# Designing an antibody Fv against a DUF5659 domain-containing protein from Pricia sp.

Target sequence: MYTTSDTALATFLIVSGYPLQGIDYSRPRFKFLFSDSPELKEIASQYIAGRALTEPISFNRINKKVLRILRQQIQWGED

Starting Fv, numbered sequentially along each chain: VH: QVQLQESGPGLVKPSETLSLTCSISGVPISDYQWSWIRQSPGKGLEWIGYINFTGRTNYNPSLKSRLTISVDTSKNQFSLKITSVTAADTAVYYCASADIIFAQYFDYWGQGTPVTVSS VL: EIVLTQSPATLSVSPGGRASLSCRASQSVGNYLSWYQQKPGQAPRLVIYGASNRATDISPRFSGSRSGTDFNLTISRMQSGDFAVYFCQQSTDGRYTFGQGTKLEIK

None of these binders has been made or assayed, and every structure and outcome is a computed prediction.

## The light chain's first and second loops

What happens when VL N53L puts a leucine into CDR-L2?

Prediction: The swap is tolerated, scoring about the same as the starting sequence, which remains the working design. Neither asparagine nor leucine keeps a lasting contact with the target. A hydrophobic side chain generally pays off when it is buried against something, and this one appears to find no partner.

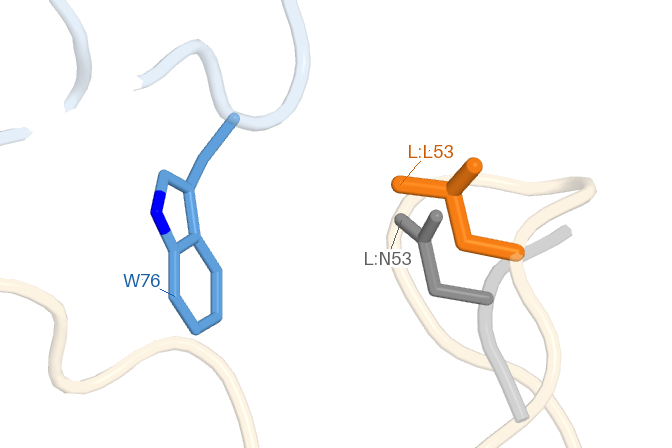
VL N53L is shown with target W76, the old side chain in gray, the new one in orange and the target in blue. Dashes in these pictures mark polar contacts in a single prediction; the description keeps to bonds found in a majority of the models.

How does a mutant with both VL N31F in CDR-L1 and VL G50A in CDR-L2 fare?

Prediction: The modelled interface is no better and no worse, and neither swap is kept. VL N31 rests against target G77 and hydrogen-bonds to the backbone of target E78. Phenylalanine gives up those contacts and lies against target W76, which the new alanine also reaches. The added nonpolar contact may simply offset what is lost.

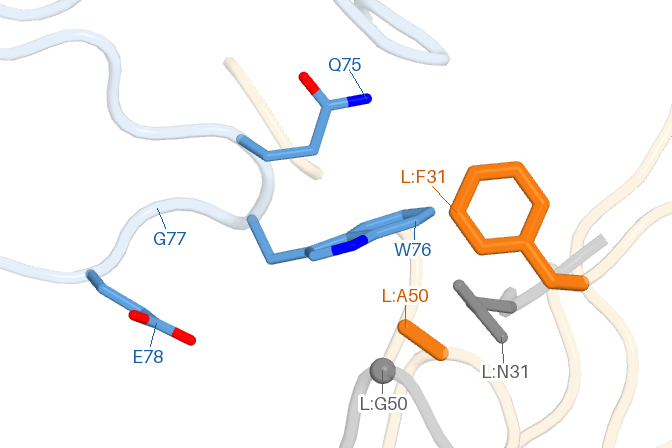
VL N31F and VL G50A are shown with target Q75, W76, G77 and E78.

Does VL G30S, which gives a CDR-L1 glycine a small polar side chain, make a difference?

Prediction: The score is essentially unchanged, so the glycine stays. Both residues only graze target D79, and the hydroxyl finds no steady hydrogen bond to the target.

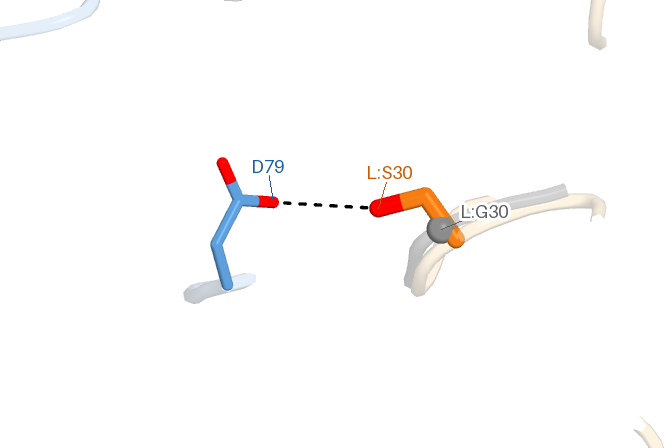
VL G30S is shown with target D79.

## Around target Q21 and W76

What follows from trading an amide for a hydrocarbon in CDR-H3, with VH Q104L?

Prediction: The modelled interface improves, and this mutant becomes the working design. The glutamine hydrogen-bonds to the backbone of target Q21 and leans on target W76. Leucine cannot make that bond, but it keeps the tryptophan contact. VH Y105 now touches W76 too, while VH I100 loses touch with target I14.

A likely explanation is that the broad indole ring of W76 prefers a nonpolar neighbor. An amide must shed water to enter an interface, and its hydrogen bond does not always repay that cost.

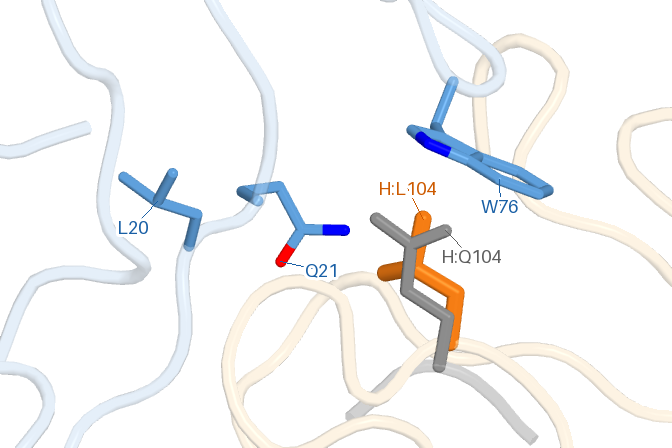
VH Q104L is shown with target L20, Q21 and W76.

What does removing a hydroxyl from CDR-L3 do, in VL S91A?

Prediction: The swap is computed to be unfavorable, and serine is retained. The backbone of VL S91 hydrogen-bonds to target Q21, whereas alanine holds no consistent contact. The backbone bond from VL G94 to target S35 also disappears, although VH S30 gains a bond to target S58 and VH I100 returns to target I14.

Alanine has the same backbone atoms as serine, so the effect is probably indirect. The serine may help hold the loop in a shape that meets the target.

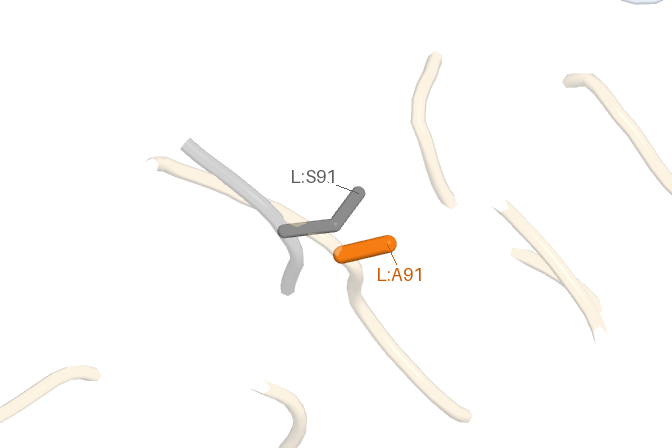
VL S91A is shown, with no target residue near enough to be drawn.

How does the interface respond to a negative charge in CDR-L1, from VL N31D?

Prediction: This mutant is superior by the score, and VL D31 joins VH L104 in the working design. The asparagine sits against target G77, while the aspartate lies against target W76. VH F102 extends its contacts to target Q75 and G77, as VH Y105 leaves W76 and VL Y32 leaves G77.

Reaching W76 is unlikely to be the whole reason, since phenylalanine also reaches it, in a double mutant that shows no gain. The target loop may settle better against VH F102, but the contacts do not reveal why a charge helps.

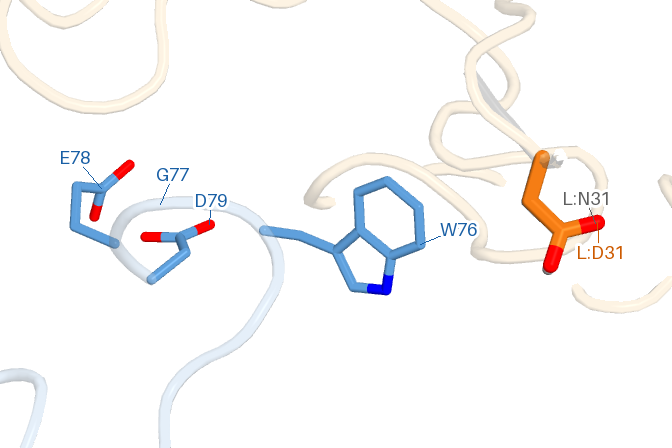
VL N31D is shown with target W76, G77, E78 and D79.

## CDR-H2 and the middle of the interface

What comes of pairing VH N52T in CDR-H2 with VL G30S?

Prediction: The modelled interface deteriorates sharply, and both swaps are dropped. VH N52 hydrogen-bonds to the backbone of target V15, near the end of a helix. Threonine loses this bond and sits against target G17. Neither residue at VL 30 holds a contact.

The neighbors shift as well. VH R56 leaves target S16 and bonds to the G17 backbone, VH F53 meets target V15, and VH S30 bonds to target S58. Farther away, VH F102 loses target Q75 and W76. The changes center on VH 52, but this pair alone cannot assign the blame.

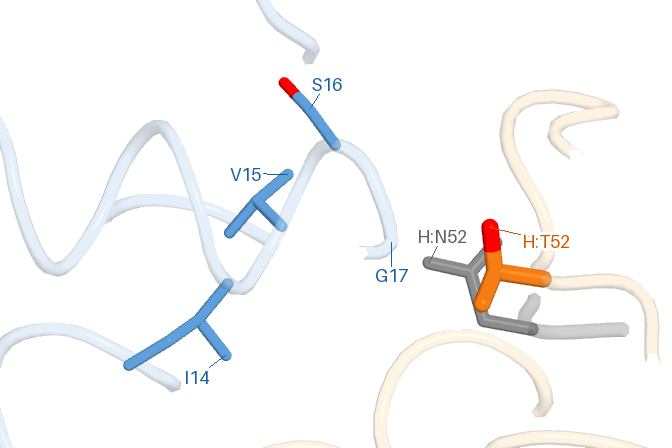
VH N52T is shown with target I14, V15, S16 and G17.

And if VH L104V shortens one side chain while VL S91Q lengthens another?

Prediction: Together they are predicted to be damaging, so the working design stands. Valine still touches target W76, and glutamine still offers a hydrogen bond to target Q21, in place of the one from the serine backbone. With the partners unchanged, the contacts do not explain the loss. Valine may cover the ring less well, or glutamine may disturb CDR-L3, and the two effects cannot be separated.

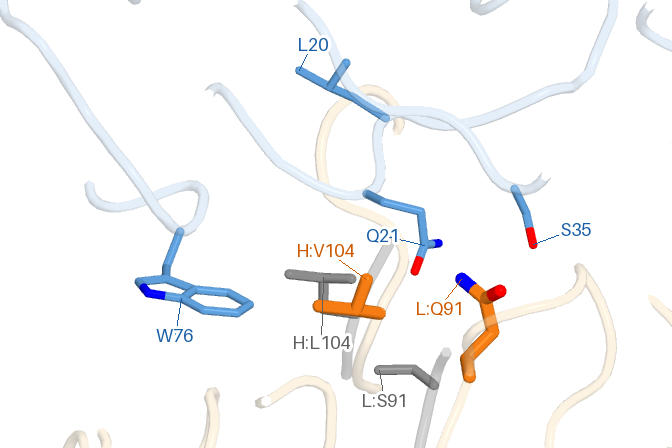
VH L104V and VL S91Q are shown with target L20, Q21, S35 and W76.

What does VH N52T do by itself?

Prediction: It is inferior by the score, though less severely than with VL G30S, and it is set aside. Again the bond to the target V15 backbone gives way to contact with target G17. VH R56 also touches and bonds to G17, and VH F53 meets V15. Threonine is therefore enough to cause a predicted loss, and either the missing bond or its branched shape could be responsible.

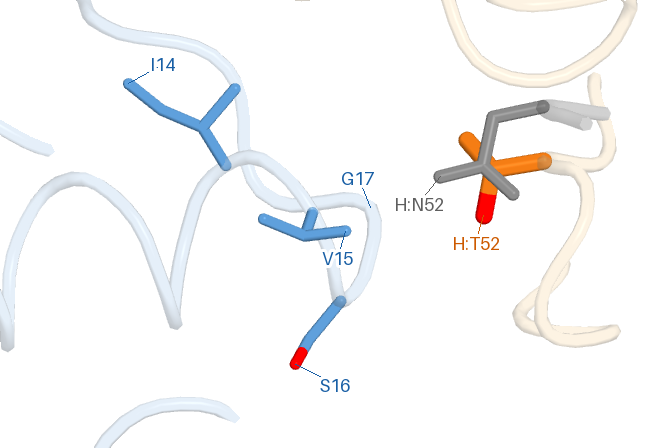
VH N52T is shown with target I14, V15, S16 and G17.

How does VH N52S, with a hydroxyl but no methyl branch, compare with the working design?

Prediction: Serine is tolerated without any gain, so asparagine stays. It also loses the bond to target V15, and only brushes target S16 and G17, while VH R56 moves from S16 to target Y18. The bond thus looks dispensable. Threonine's trouble is more plausibly its branch, which may crowd the target backbone at G17.

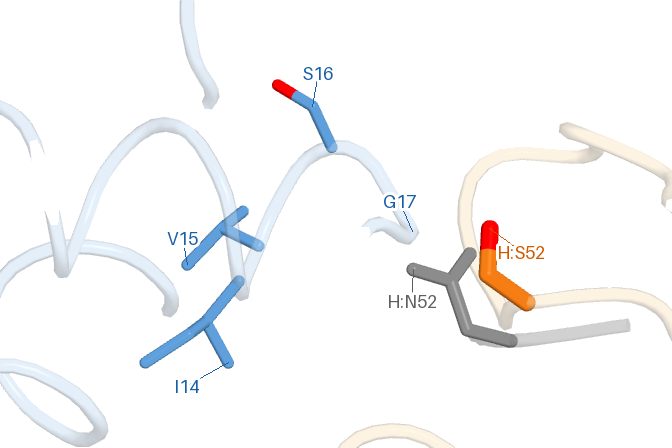
VH N52S is shown with target I14, V15, S16 and G17.

## The light chain facing target Q21

What is the effect of combining VL G30S and VL Y32K in CDR-L1?

Prediction: The pair is predicted to be advantageous, and both swaps enter the working design. VL Y32 hydrogen-bonds to the backbone of target Q21 and lies against Q21 and target W76. Lysine keeps all of this and adds a bond to the Q21 side chain. VL 30 stays clear of the target. Elsewhere, VL S91 loses its bond to Q21, VH S30 and VH R56 gain bonds to target S58 and Y18 respectively, and VH F53 meets target V15.

Lysine seems suited to this spot, because its hydrocarbon stem can lie along a ring while its flexible tip donates hydrogen bonds. It is never tried without the serine, however, so the gain belongs to the pair.

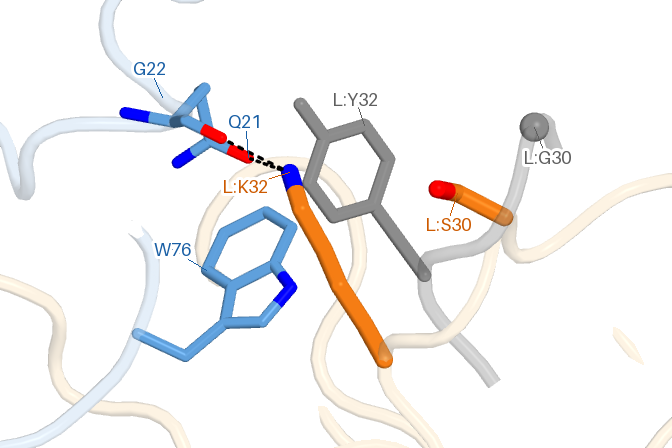
VL Y32K and VL G30S are shown with target Q21, G22 and W76.

What if VL D93M replaces an acid in CDR-L3 with a long nonpolar side chain?

Prediction: The effect is computed to be neutral, and the swap is not adopted. The aspartate bonds through its backbone to target Q21, and both touches and hydrogen-bonds to target S35. Methionine only skims these residues. The lost bonds may be worth little, as is common where water can replace them.

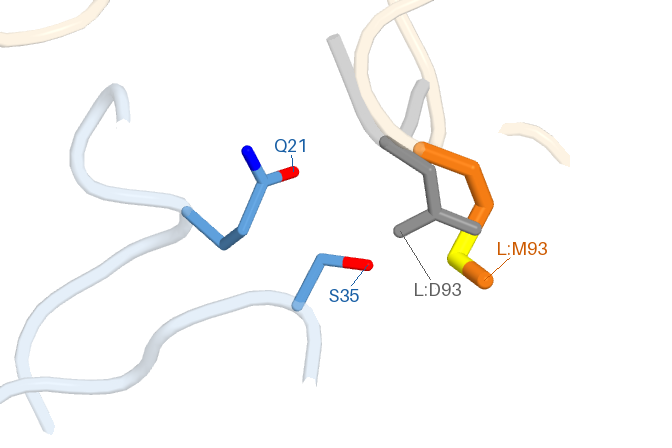
VL D93M is shown with target Q21 and S35.

## The heavy chain's first and second loops

Does the length of the acid in CDR-H1 matter, as tested by VH D31E?

Prediction: The modelled interface holds level, and aspartate remains. Both acids form salt bridges with R61 and K65 on a target helix. Glutamate loses the close packing against R61, while VH Y50 picks up target P19. These long, flexible basic side chains can probably adjust to either acid.

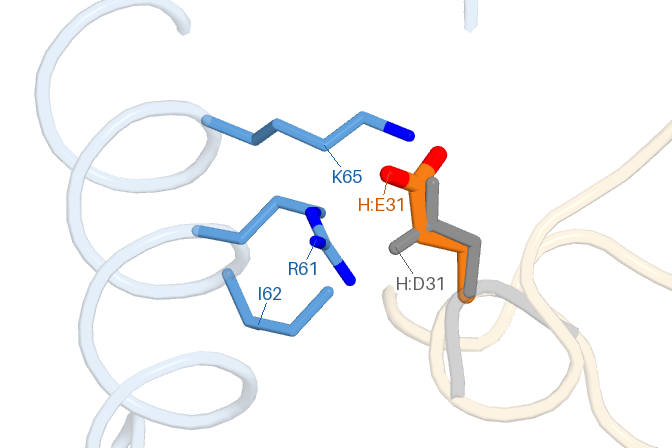
VH D31E is shown with target R61, I62 and K65.

What happens when VH N52A leaves only a methyl group at that CDR-H2 position?

Prediction: This mutant scores on a par with the working design and is not carried forward. Asparagine's bond to the target V15 backbone and its packing against target G17 give way to faint contact with V15, S16 and G17. VH R56 gains a bond to the G17 backbone. Since asparagine, serine and alanine are all accepted and threonine is not, shape seems to matter more here than hydrogen bonding.

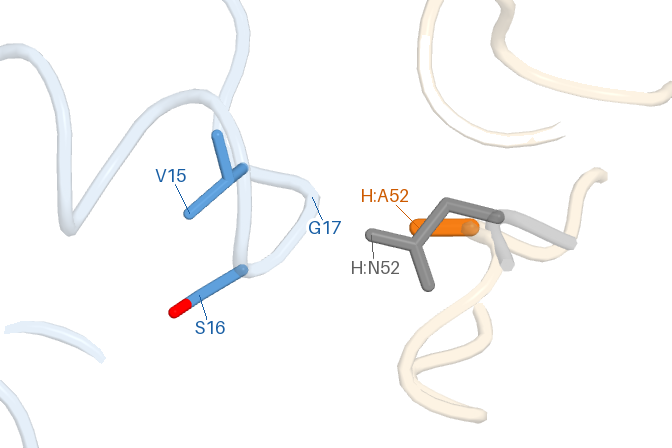
VH N52A is shown with target V15, S16 and G17.

How does exchanging one basic residue for another in CDR-H2, VH R56K, turn out?

Prediction: Lysine is tolerated but offers no advantage, so arginine stays. Both lie across target G17 and Y18. Arginine hydrogen-bonds to Y18, whereas lysine forms a salt bridge with target E39. One polar contact apparently substitutes for the other.

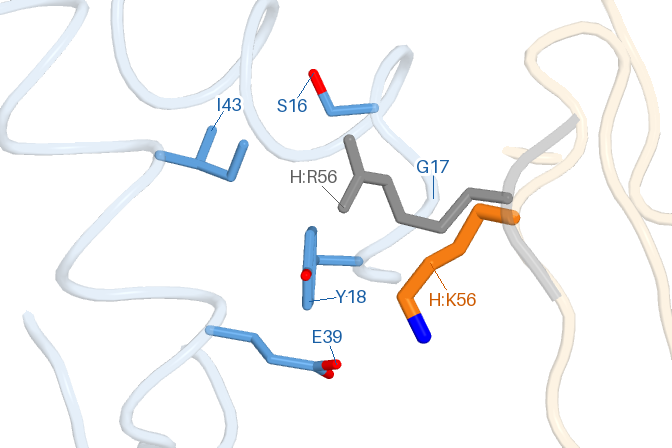
VH R56K is shown with target S16, G17, Y18, E39 and I43.

What results from removing two charges at once, with VH D31S and VH R56F?

Prediction: The combination is computed to be unfavorable, and neither swap is kept. Serine loses the salt bridges to target R61 and K65 and hardly reaches R61, which VH P28 also stops touching. Phenylalanine covers target S16, G17 and Y18 but cannot make arginine's hydrogen bond. The lost salt bridges are a plausible cause, though either swap could contribute.

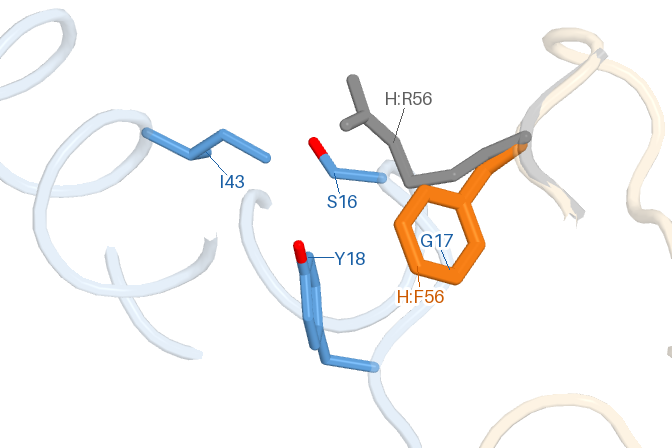
VH R56F is shown with target S16, G17, Y18 and I43.

## What the target wants from a binder

The best design carries VH Q104L with VL G30S, N31D and Y32K. It is far superior to the start by the score, and its interface is predicted with confidence.

Final sequence: VH: QVQLQESGPGLVKPSETLSLTCSISGVPISDYQWSWIRQSPGKGLEWIGYINFTGRTNYNPSLKSRLTISVDTSKNQFSLKITSVTAADTAVYYCASADIIFALYFDYWGQGTPVTVSS VL: EIVLTQSPATLSVSPGGRASLSCRASQSVSDKLSWYQQKPGQAPRLVIYGASNRATDISPRFSGSRSGTDFNLTISRMQSGDFAVYFCQQSTDGRYTFGQGTKLEIK

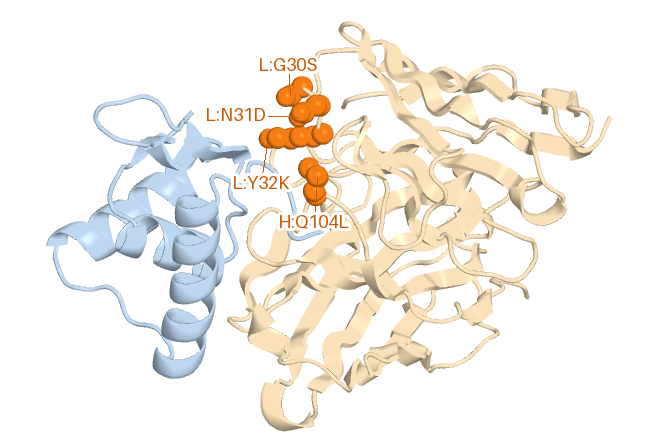
The whole final complex is shown with the target in pale blue, the binder in pale orange and the side chains that differ from the start as orange spheres.

The predictions favor a hydrophobic CDR-H3 at the center. VH I100 and I101 cover target I14 and I62, and I101 also reaches target L20, K65 and I69 and pairs its backbone with that of L20. VH F102 spans target L20 and Q75 to G77, and VH A103 meets target P19. These positions are never varied, so their importance is inferred from contacts. At VH 104, beside target W76, leucine is favored over glutamine.

Around that center, the predictions favor polar residues. These are aspartate at VL 31, which hydrogen-bonds to target W76 in the final model, and lysine at VL 32 facing target Q21, accompanied by VL S30. Either acid serves at VH 31 opposite target R61 and K65, and either arginine or lysine at VH 56 over target G17 and Y18. VH 52 accepts asparagine, serine or alanine.

The modelled results argue against threonine at VH 52, alanine at VL 91, VH L104V together with VL S91Q, and VH D31S together with VH R56F. Hydrophobic swaps at the margins, such as VL N53L and VL D93M, bring no predicted gain.